Reading a nanobody interface on a bacterial copper-binding protein

Methionine is the signature residue of this site, where several of its flexible, greasy side chains lie close together among charged neighbors. The target was a copper-binding protein from Betaproteobacteria, and the binder was a 112-residue nanobody. Every structure and binding verdict below is a computed prediction, with no measurement behind it.

Target sequence: MKSLLSALAAASLVLAFPAHSAEELSEGTVRKIDAPAQRVMVQHGPIKNLGMGPMTMMFKAKDAAMLKTIKEGDKVRFRVEDIGGEYTITRIEAAK

Starting nanobody: EVQLVESGGGLVQAGGSLRLSCVASGITLSNRQVAWYRQPPGNERDWVATIWGDLTSYADSVKGRFTVSRDNAKNTLYLQMNSLEPEDTATYYCWDFRSRIWGQGTLVTVSS

Computed backbone of the complex, before any changes:
């Protein structure tokens, strides 16, 4: 009986894992890249995870390699998080 | 309480210059991303210029004519507008991206 309850608890943890892997992405157009500062300006649509409406703003890129995968004018899908008081892009990819 | 208060708007002839100010209270503007936006009559708010630390960026329509700057001692954001055109007529707002606070706006009217 106790081993069956332990198995059910483990299954619950597995179910929680898939929910955390599906990040909501926002959409936008790259307007300016400042690679030395690790910053990118995006004219974006709504950012639901931050409760932010459409606007154009600069974000910090979490790592410099992200900025090498995009160019000005690209349409992108991206994830932004509030990290240490800075809005930081943690994932960015070209939209097609 | 966070407040942003714009001033310096007015009527100016085309080709003229104007400097807008945005005084902040309740936040410190140094090391924050702050911006100027403008809302032409009957239109949506449009991005004008952004400053974040020492980095500045401008909309294409104002590049070379407008300069955004910040005086940290006065906790004030500035927009220097030169070579003004009638298309620059709008209410100008400052915006703090962190607190998501707008100022009340200052009206700029550029006559030909």
């Amino acid at each position: 009986m106790k081993s069956l309850l332990s198995a059910l608890a483990a299954a619950s943890l597995v179910l929680a894992f898939p929910a955390h892997s599906a990040e909501e992405l926002s959409e936008g157009t790259v307007r300016k890249i400042d690679a030395p500062a690790q910053r990118v300006m995006v004219q974006h649509g709504p950012i639901k995870n931050l409760g932010m409406g459409p606007m154009t703003m600069m974000f910090k890129a979490k790592d410099a390699a992200m900025l090498k995968t995009i160019k000005e004018g690209d349409k992108v899908r991206f994830r932004v998080e509030d990290i240490g008081g800075e809005y930081t892009i943690t994932r960015i990819e070209a939209a097609k | 309480e966070v407040q942003l208060v714009e001033s310096g708007g007015g009527l100016v002839q085309a080709g003229g210059s104007l400097r807008l100010s945005c005084v902040a209270s309740g936040i410190t503007l140094s090391n924050r991303q702050v911006a100027w936006y403008r809302q032409p009559p009957g239109n949506e708010r449009d991005w004008v210029a952004t400053i974040w630390g020492d980095l500045t960026s401008y909309a294409d329509s104002v590049k070379g004519r407008f300069t955004v700057s910040r005086d940290n001692a006065k906790n004030t954001l500035y927009l220097q507008m030169n070579s003004l055109e009638p298309e620059d007529t709008a209410t100008y707002y400052c915006w703090d991206f962190r607190s998501r606070i707008w100022g009340q706006g200052t009206l700029v009217t550029v006559s030909s």

Numbering runs sequentially along each chain, without an antibody scheme. In the starting model, the binder's Q33 (CDR1) hydrogen-bonded to the backbone of target M58, and its framework W47 rested on target M41 and T56. In CDR2, W52 and L55 lay against target R39. In CDR3, W95 and F97 covered target M55, R98 paired with target D82, and R100 reached target Y87 and the loop around target M52. Each round edited the running best, initially this design.

Round 1. Think of T50L + W52K + G53W as a predicted downgrade to binding. These CDR2 edits left no reliable docked model. T50 had touched target M58, G53 had grazed target R39, and W52 had spread over both. Putting a positive lysine beside that arginine may have hurt, but the three edits were not separated.

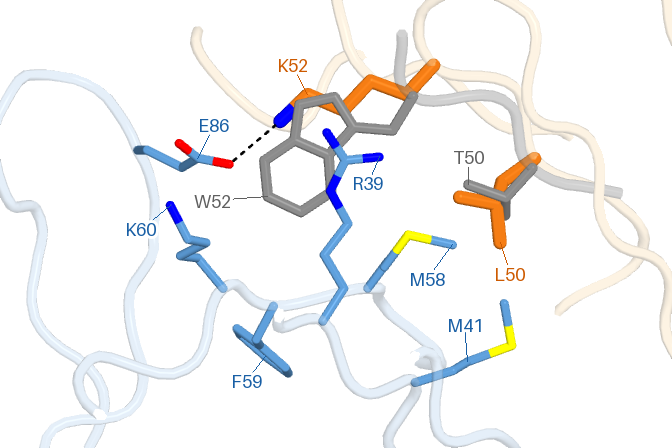
W52K and T50L near target R39, M41 and M58, with old side chains in gray, new ones in orange and target residues in blue. Each close-up shows one of several predicted models, with close polar atoms joined by dashes; the text follows the consensus of the predictions, so the two can differ.

Round 2. Q33F + T56E + F97S was predicted to be unfavorable for binding. Again the complex could not be placed with confidence. Phenylalanine could not replace Q33's hydrogen bond to the target M58 backbone, and serine offered little of F97's cover for target M55 and M57. The binder's T56, in CDR2, had only brushed target K32. No single edit could be blamed.

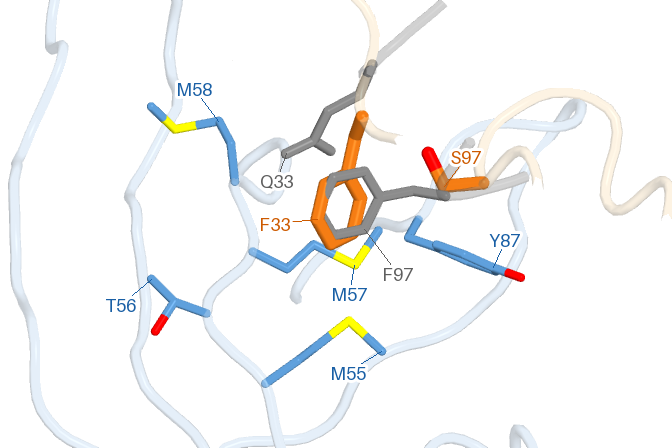
Q33F and F97S with target M55, M57, M58 and Y87.

Round 3. Here's the takeaway for R100->S: predicted binding held about steady. The arginine had hydrogen-bonded to target Y87 and the backbone of target L50 and G51, whereas serine hardly reached Y87. The binder shifted, bringing W47 onto target M55 and S57 onto target T56, which perhaps compensated. The starting design remained the running best.

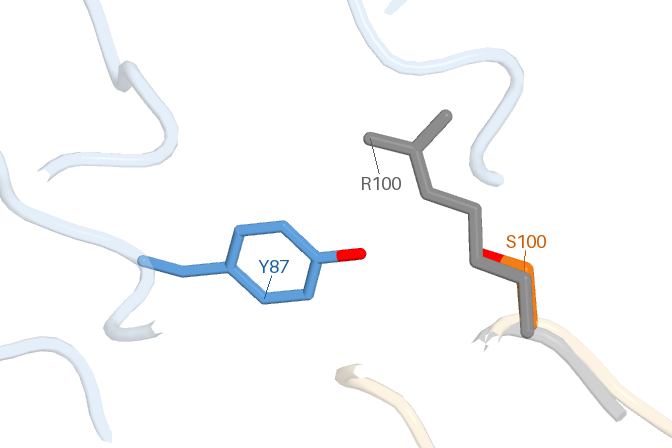
R100S beside target Y87, with the old binder laid onto the new pose.

Round 4. Introducing L55->F raised predicted binding by a large margin. Leucine at this CDR2 position had leaned on target D34 and R39; the ring settled against target K32 and M41. A flat aromatic face suits both methionine and the hydrocarbon stem of lysine. The binder shifted, with W47 moving to target M55 and S57 hydrogen-bonding to the target T56 backbone. Those changes had also appeared in round 3 without benefit, so the ring itself probably mattered. This became the running best.

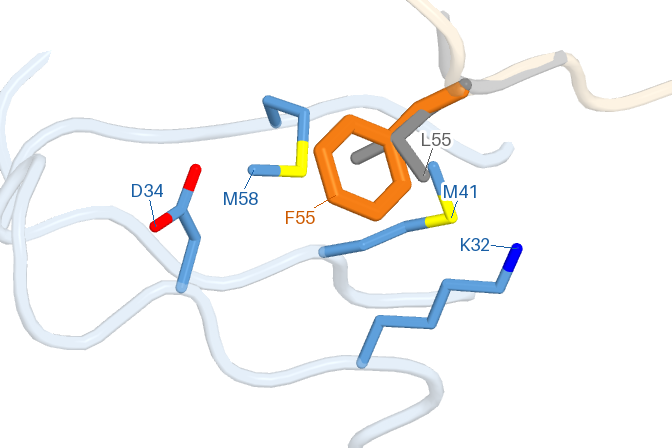
L55F with target K32, D34, M41 and M58, the old binder laid onto the new pose.

Round 5. Against the running best, F55->I was predicted to leave the nanobody a poorer binder. Isoleucine still touched target K32 and M41, and also met M58, while the binder's R100 lost a hydrogen bond to the target G85 backbone. Reaching the same neighbors was apparently not enough, and a branched chain may fit them less well than a ring.

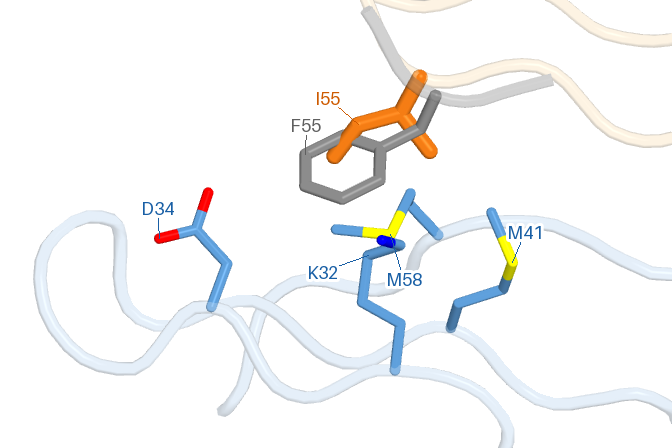
F55I among target K32, D34, M41 and M58.

Round 6. The binder was altered by S57->N, and its modelled grip loosened. This CDR2 serine had hydrogen-bonded to the backbone of target T56. Asparagine gave that up and lay against target M41 as the pose moved. The binder's Q33 also came off target M57, and its F97 off target Y87. The longer side chain seemed unable to sit where serine had.

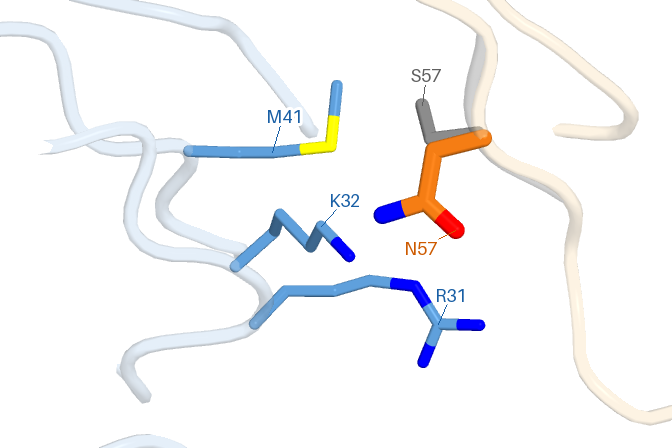
S57N with target R31, K32 and M41, the old binder laid onto the new pose.

Round 7. Think of W52->Y as a predicted upgrade to binding. Tyrosine kept the tryptophan's packing on target R39 and M58 and added a hydrogen bond to R39. An aromatic ring with a polar tip is a natural partner for arginine, which likely explains the gain. Y52 joined F55 in the running best.

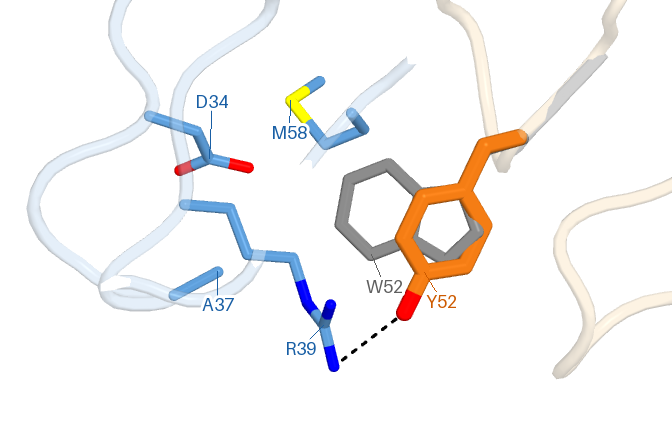
W52Y with target D34, R39 and M58.

Round 8. T50->D was strongly unfavorable for predicted binding. In the running best, this CDR2 threonine only skimmed target M55 and T56, yet aspartate left no trustworthy pose. My inference is that a carboxylate was costly to bury beside the methionines. A lightly touching residue can still be a poor place for a charge.

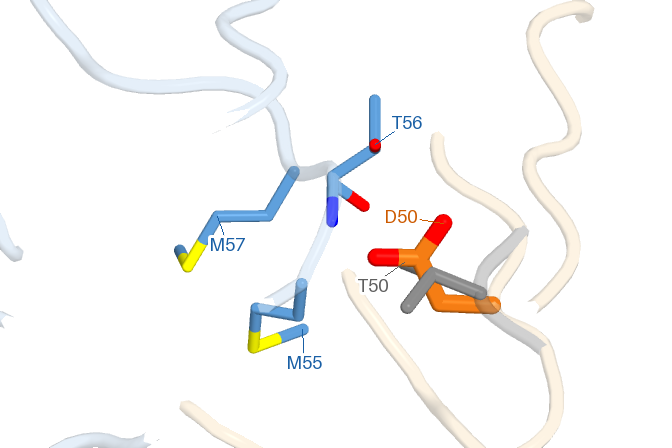
T50D with target M55, T56 and M57, the variant laid onto the earlier design's pose.

Round 9. Here's the takeaway for R98->H: computed binding stayed about level. By now this CDR3 arginine merely grazed the target's G84 to E86 stretch. Histidine made a hydrogen bond to the target G85 backbone, but with no evident net benefit, so R98 stayed.

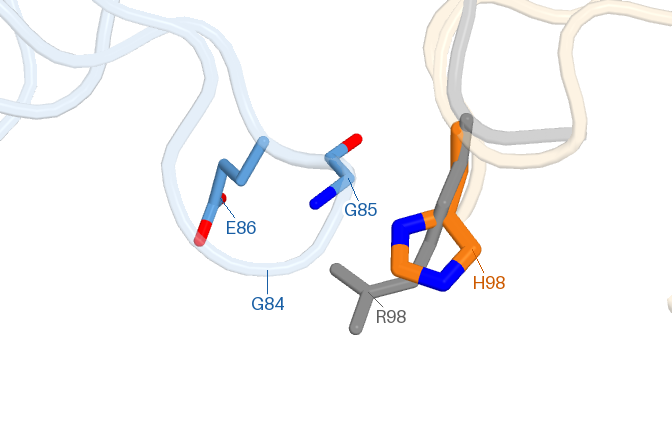
R98H beside target G84, G85 and E86.

Round 10. Introducing F55->I, this time with Y52 present, lowered predicted binding. Phenylalanine had spanned target K32, D34, M41 and M58, and isoleucine reached all but D34. With the same outcome in two backgrounds, the broader ring looked like a real preference of the model.

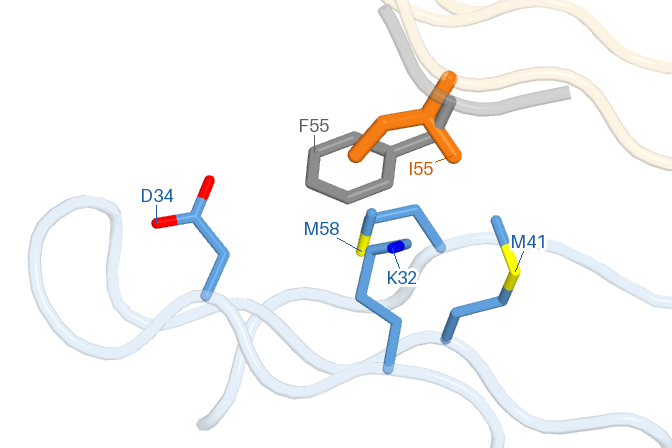
F55I with target K32, D34, M41 and M58.

Round 11. Against the running best, S57->D was predicted to make a weaker binder. Aspartate formed a salt bridge with target R31 and still hydrogen-bonded to target T56, though no longer to its backbone, which the binder's T50 now engaged. The new ion pair apparently did not repay the loss of serine's fit and the cost of stripping water from a charge.

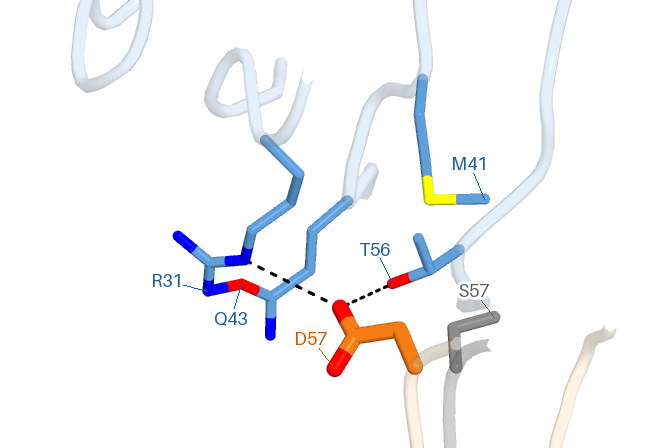
S57D with target R31, M41, Q43 and T56.

Round 12. The binder was altered by Q33->Y, and its predicted hold slackened sharply. The hydrogen bond to the target M58 backbone survived, but the ring traded packing on M58 for target E86 and Y87. Elsewhere, the binder's Y52 switched its hydrogen bond from target R39 to E86, F55 left target K32, and R100 let go of target G85. Extra bulk in CDR1 seemed to disturb both other loops.

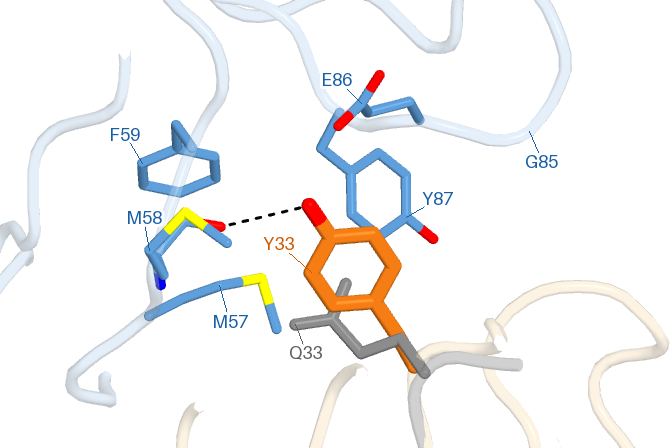
Q33Y with target M57, M58, E86 and Y87, the old binder laid onto the new pose.

Round 13. Think of R100->F as a step down in predicted binding. In the current pose, arginine formed a salt bridge with target D82 and hydrogen bonds to target Y87 and the G85 backbone. Phenylalanine kept only the packing on Y87. Position 100 had been dispensable in round 3, but it then lacked the D82 pairing, which may explain the difference.

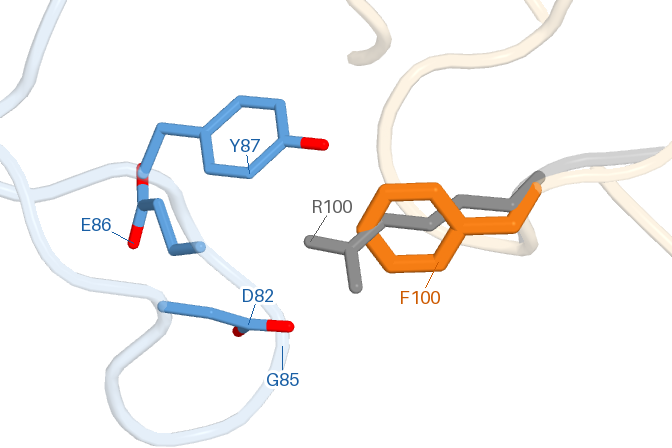
R100F with target D82, G85, E86 and Y87.

Round 14. G53->E + F97->A + R100->K was favorable for predicted binding. Glycine had made no steady contact, while E53 formed a salt bridge with target R39, albeit near the like charge of target D34. Alanine surrendered most of F97's packing on target M55, M57 and Y87, and the binder's W95 now met Y87. Lysine kept arginine's links to target D82 and G85, and T50 gained a hydrogen bond to the target T56 backbone. No edit could be credited alone, and all three entered the running best.

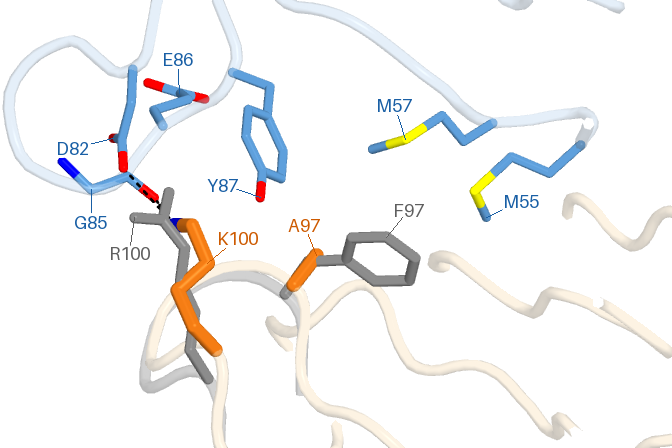
R100K and F97A with target M55, M57, D82, G85 and Y87.

Round 15. Here's the takeaway for S57->I: modelled binding deteriorated. Isoleucine still rested on target T56 but had no hydroxyl to bond with its backbone. Added hydrophobic surface did not seem to replace that small polar contact, and serine stayed.

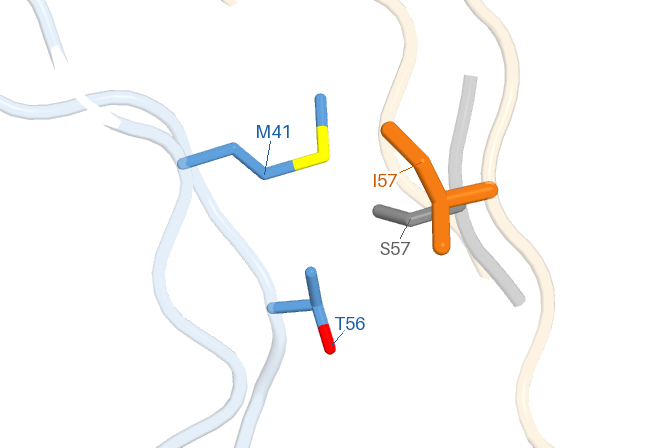
S57I beside target M41 and T56.

Round 16. Introducing Q33->K + T50->Y + K100->R reduced predicted binding. K33 paired with target E86 but lost glutamine's packing on target M57 and M58. Y50 spread across target M41, M55 and M57, exchanging the backbone bond at target T56 for one at M58. R100 kept target D82 but lacked lysine's bond to G85. The binder's Y52 also lost its hydrogen bond to target R39, as in round 12, though the responsible edit was unclear.

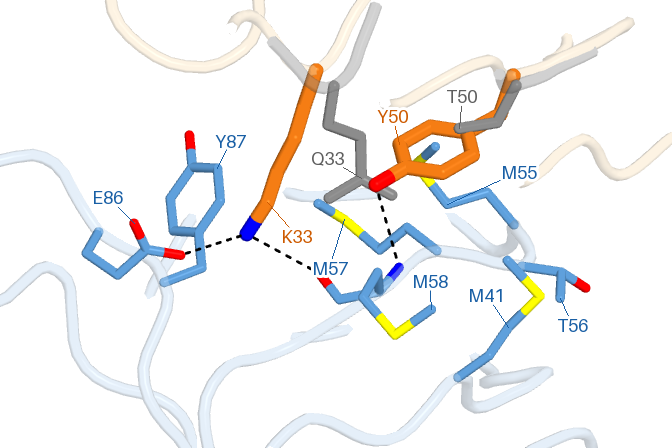
T50Y and Q33K with target M41, M55, M57, M58 and E86.

Round 17. Against the running best, K100->V was predicted to leave a much poorer binder. Valine was too short and nonpolar to keep the salt bridge to target D82 or the bond to the G85 backbone, and it scarcely met target Y87. The binder's W95 slid from Y87 to target M55. Together with round 13, this suggested that the pose relied on a long, positive side chain here.

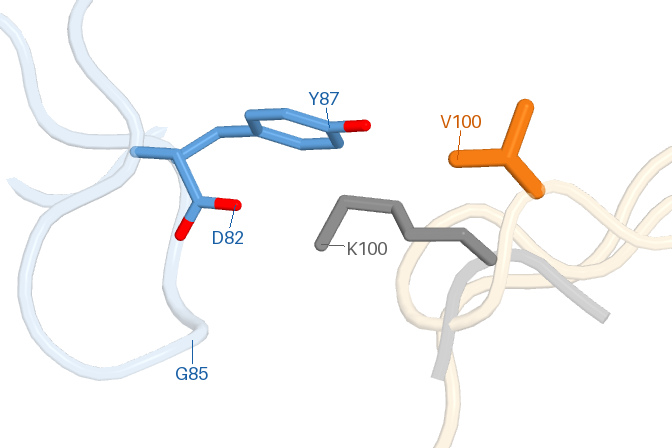
K100V with target D82, G85 and Y87.

Round 18. The binder was altered by S57->Q, and its computed grip weakened. Glutamine lay against target M41 and T56 but missed the T56 backbone hydrogen bond. Asparagine, aspartate and isoleucine had lost that same bond, making it the likeliest common cause.

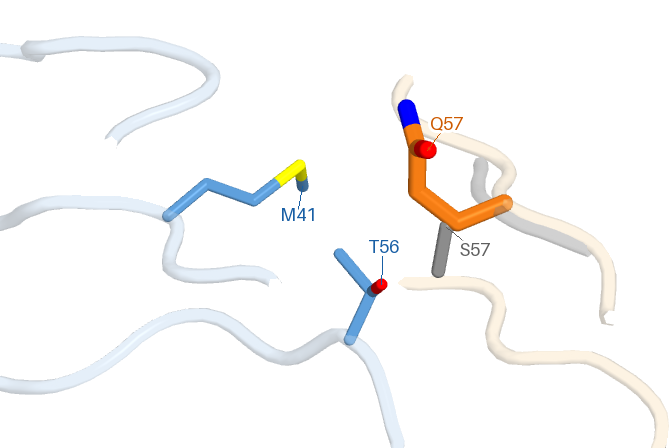
S57Q beside target M41 and T56.

The overall best was the round 14 design, carrying W52->Y + G53->E + L55->F + F97->A + R100->K. Its modelled interface was confident, and its predicted binding was far better than the start's.

Final nanobody: EVQLVESGGGLVQAGGSLRLSCVASGITLSNRQVAWYRQPPGNERDWVATIYEDFTSYADSVKGRFTVSRDNAKNTLYLQMNSLEPEDTATYYCWDARSKIWGQGTLVTVSS

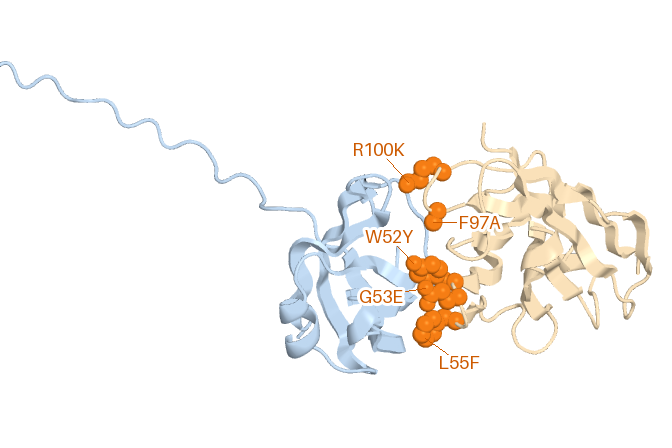
The whole final complex, with the target in pale blue, the binder in pale orange and side chains that differ from the start as orange spheres.

For this target, the predictions favored aromatic side chains in CDR2: phenylalanine at binder position 55 over target K32, M41 and M58, and tyrosine at 52 to pack on and hydrogen-bond with target R39. They favored small polar residues along the exposed strand backbone, with serine at 57 and threonine at 50 facing target T56, and glutamine at 33 facing target M58. In the final pose, position 100 called for lysine or arginine to reach target D82. Framework W47 and CDR3 W95 supplied packing but were never varied. E53 and A97 were supported only as part of a group, and position 98 tolerated histidine.

The predictions argued against aliphatic residues at 55, anything larger than serine at 57, an acid at 50, a bulky ring at 33, and a hydrophobic replacement at 100. New contacts seldom helped when they displaced the hydrogen bonds already holding the modelled pose.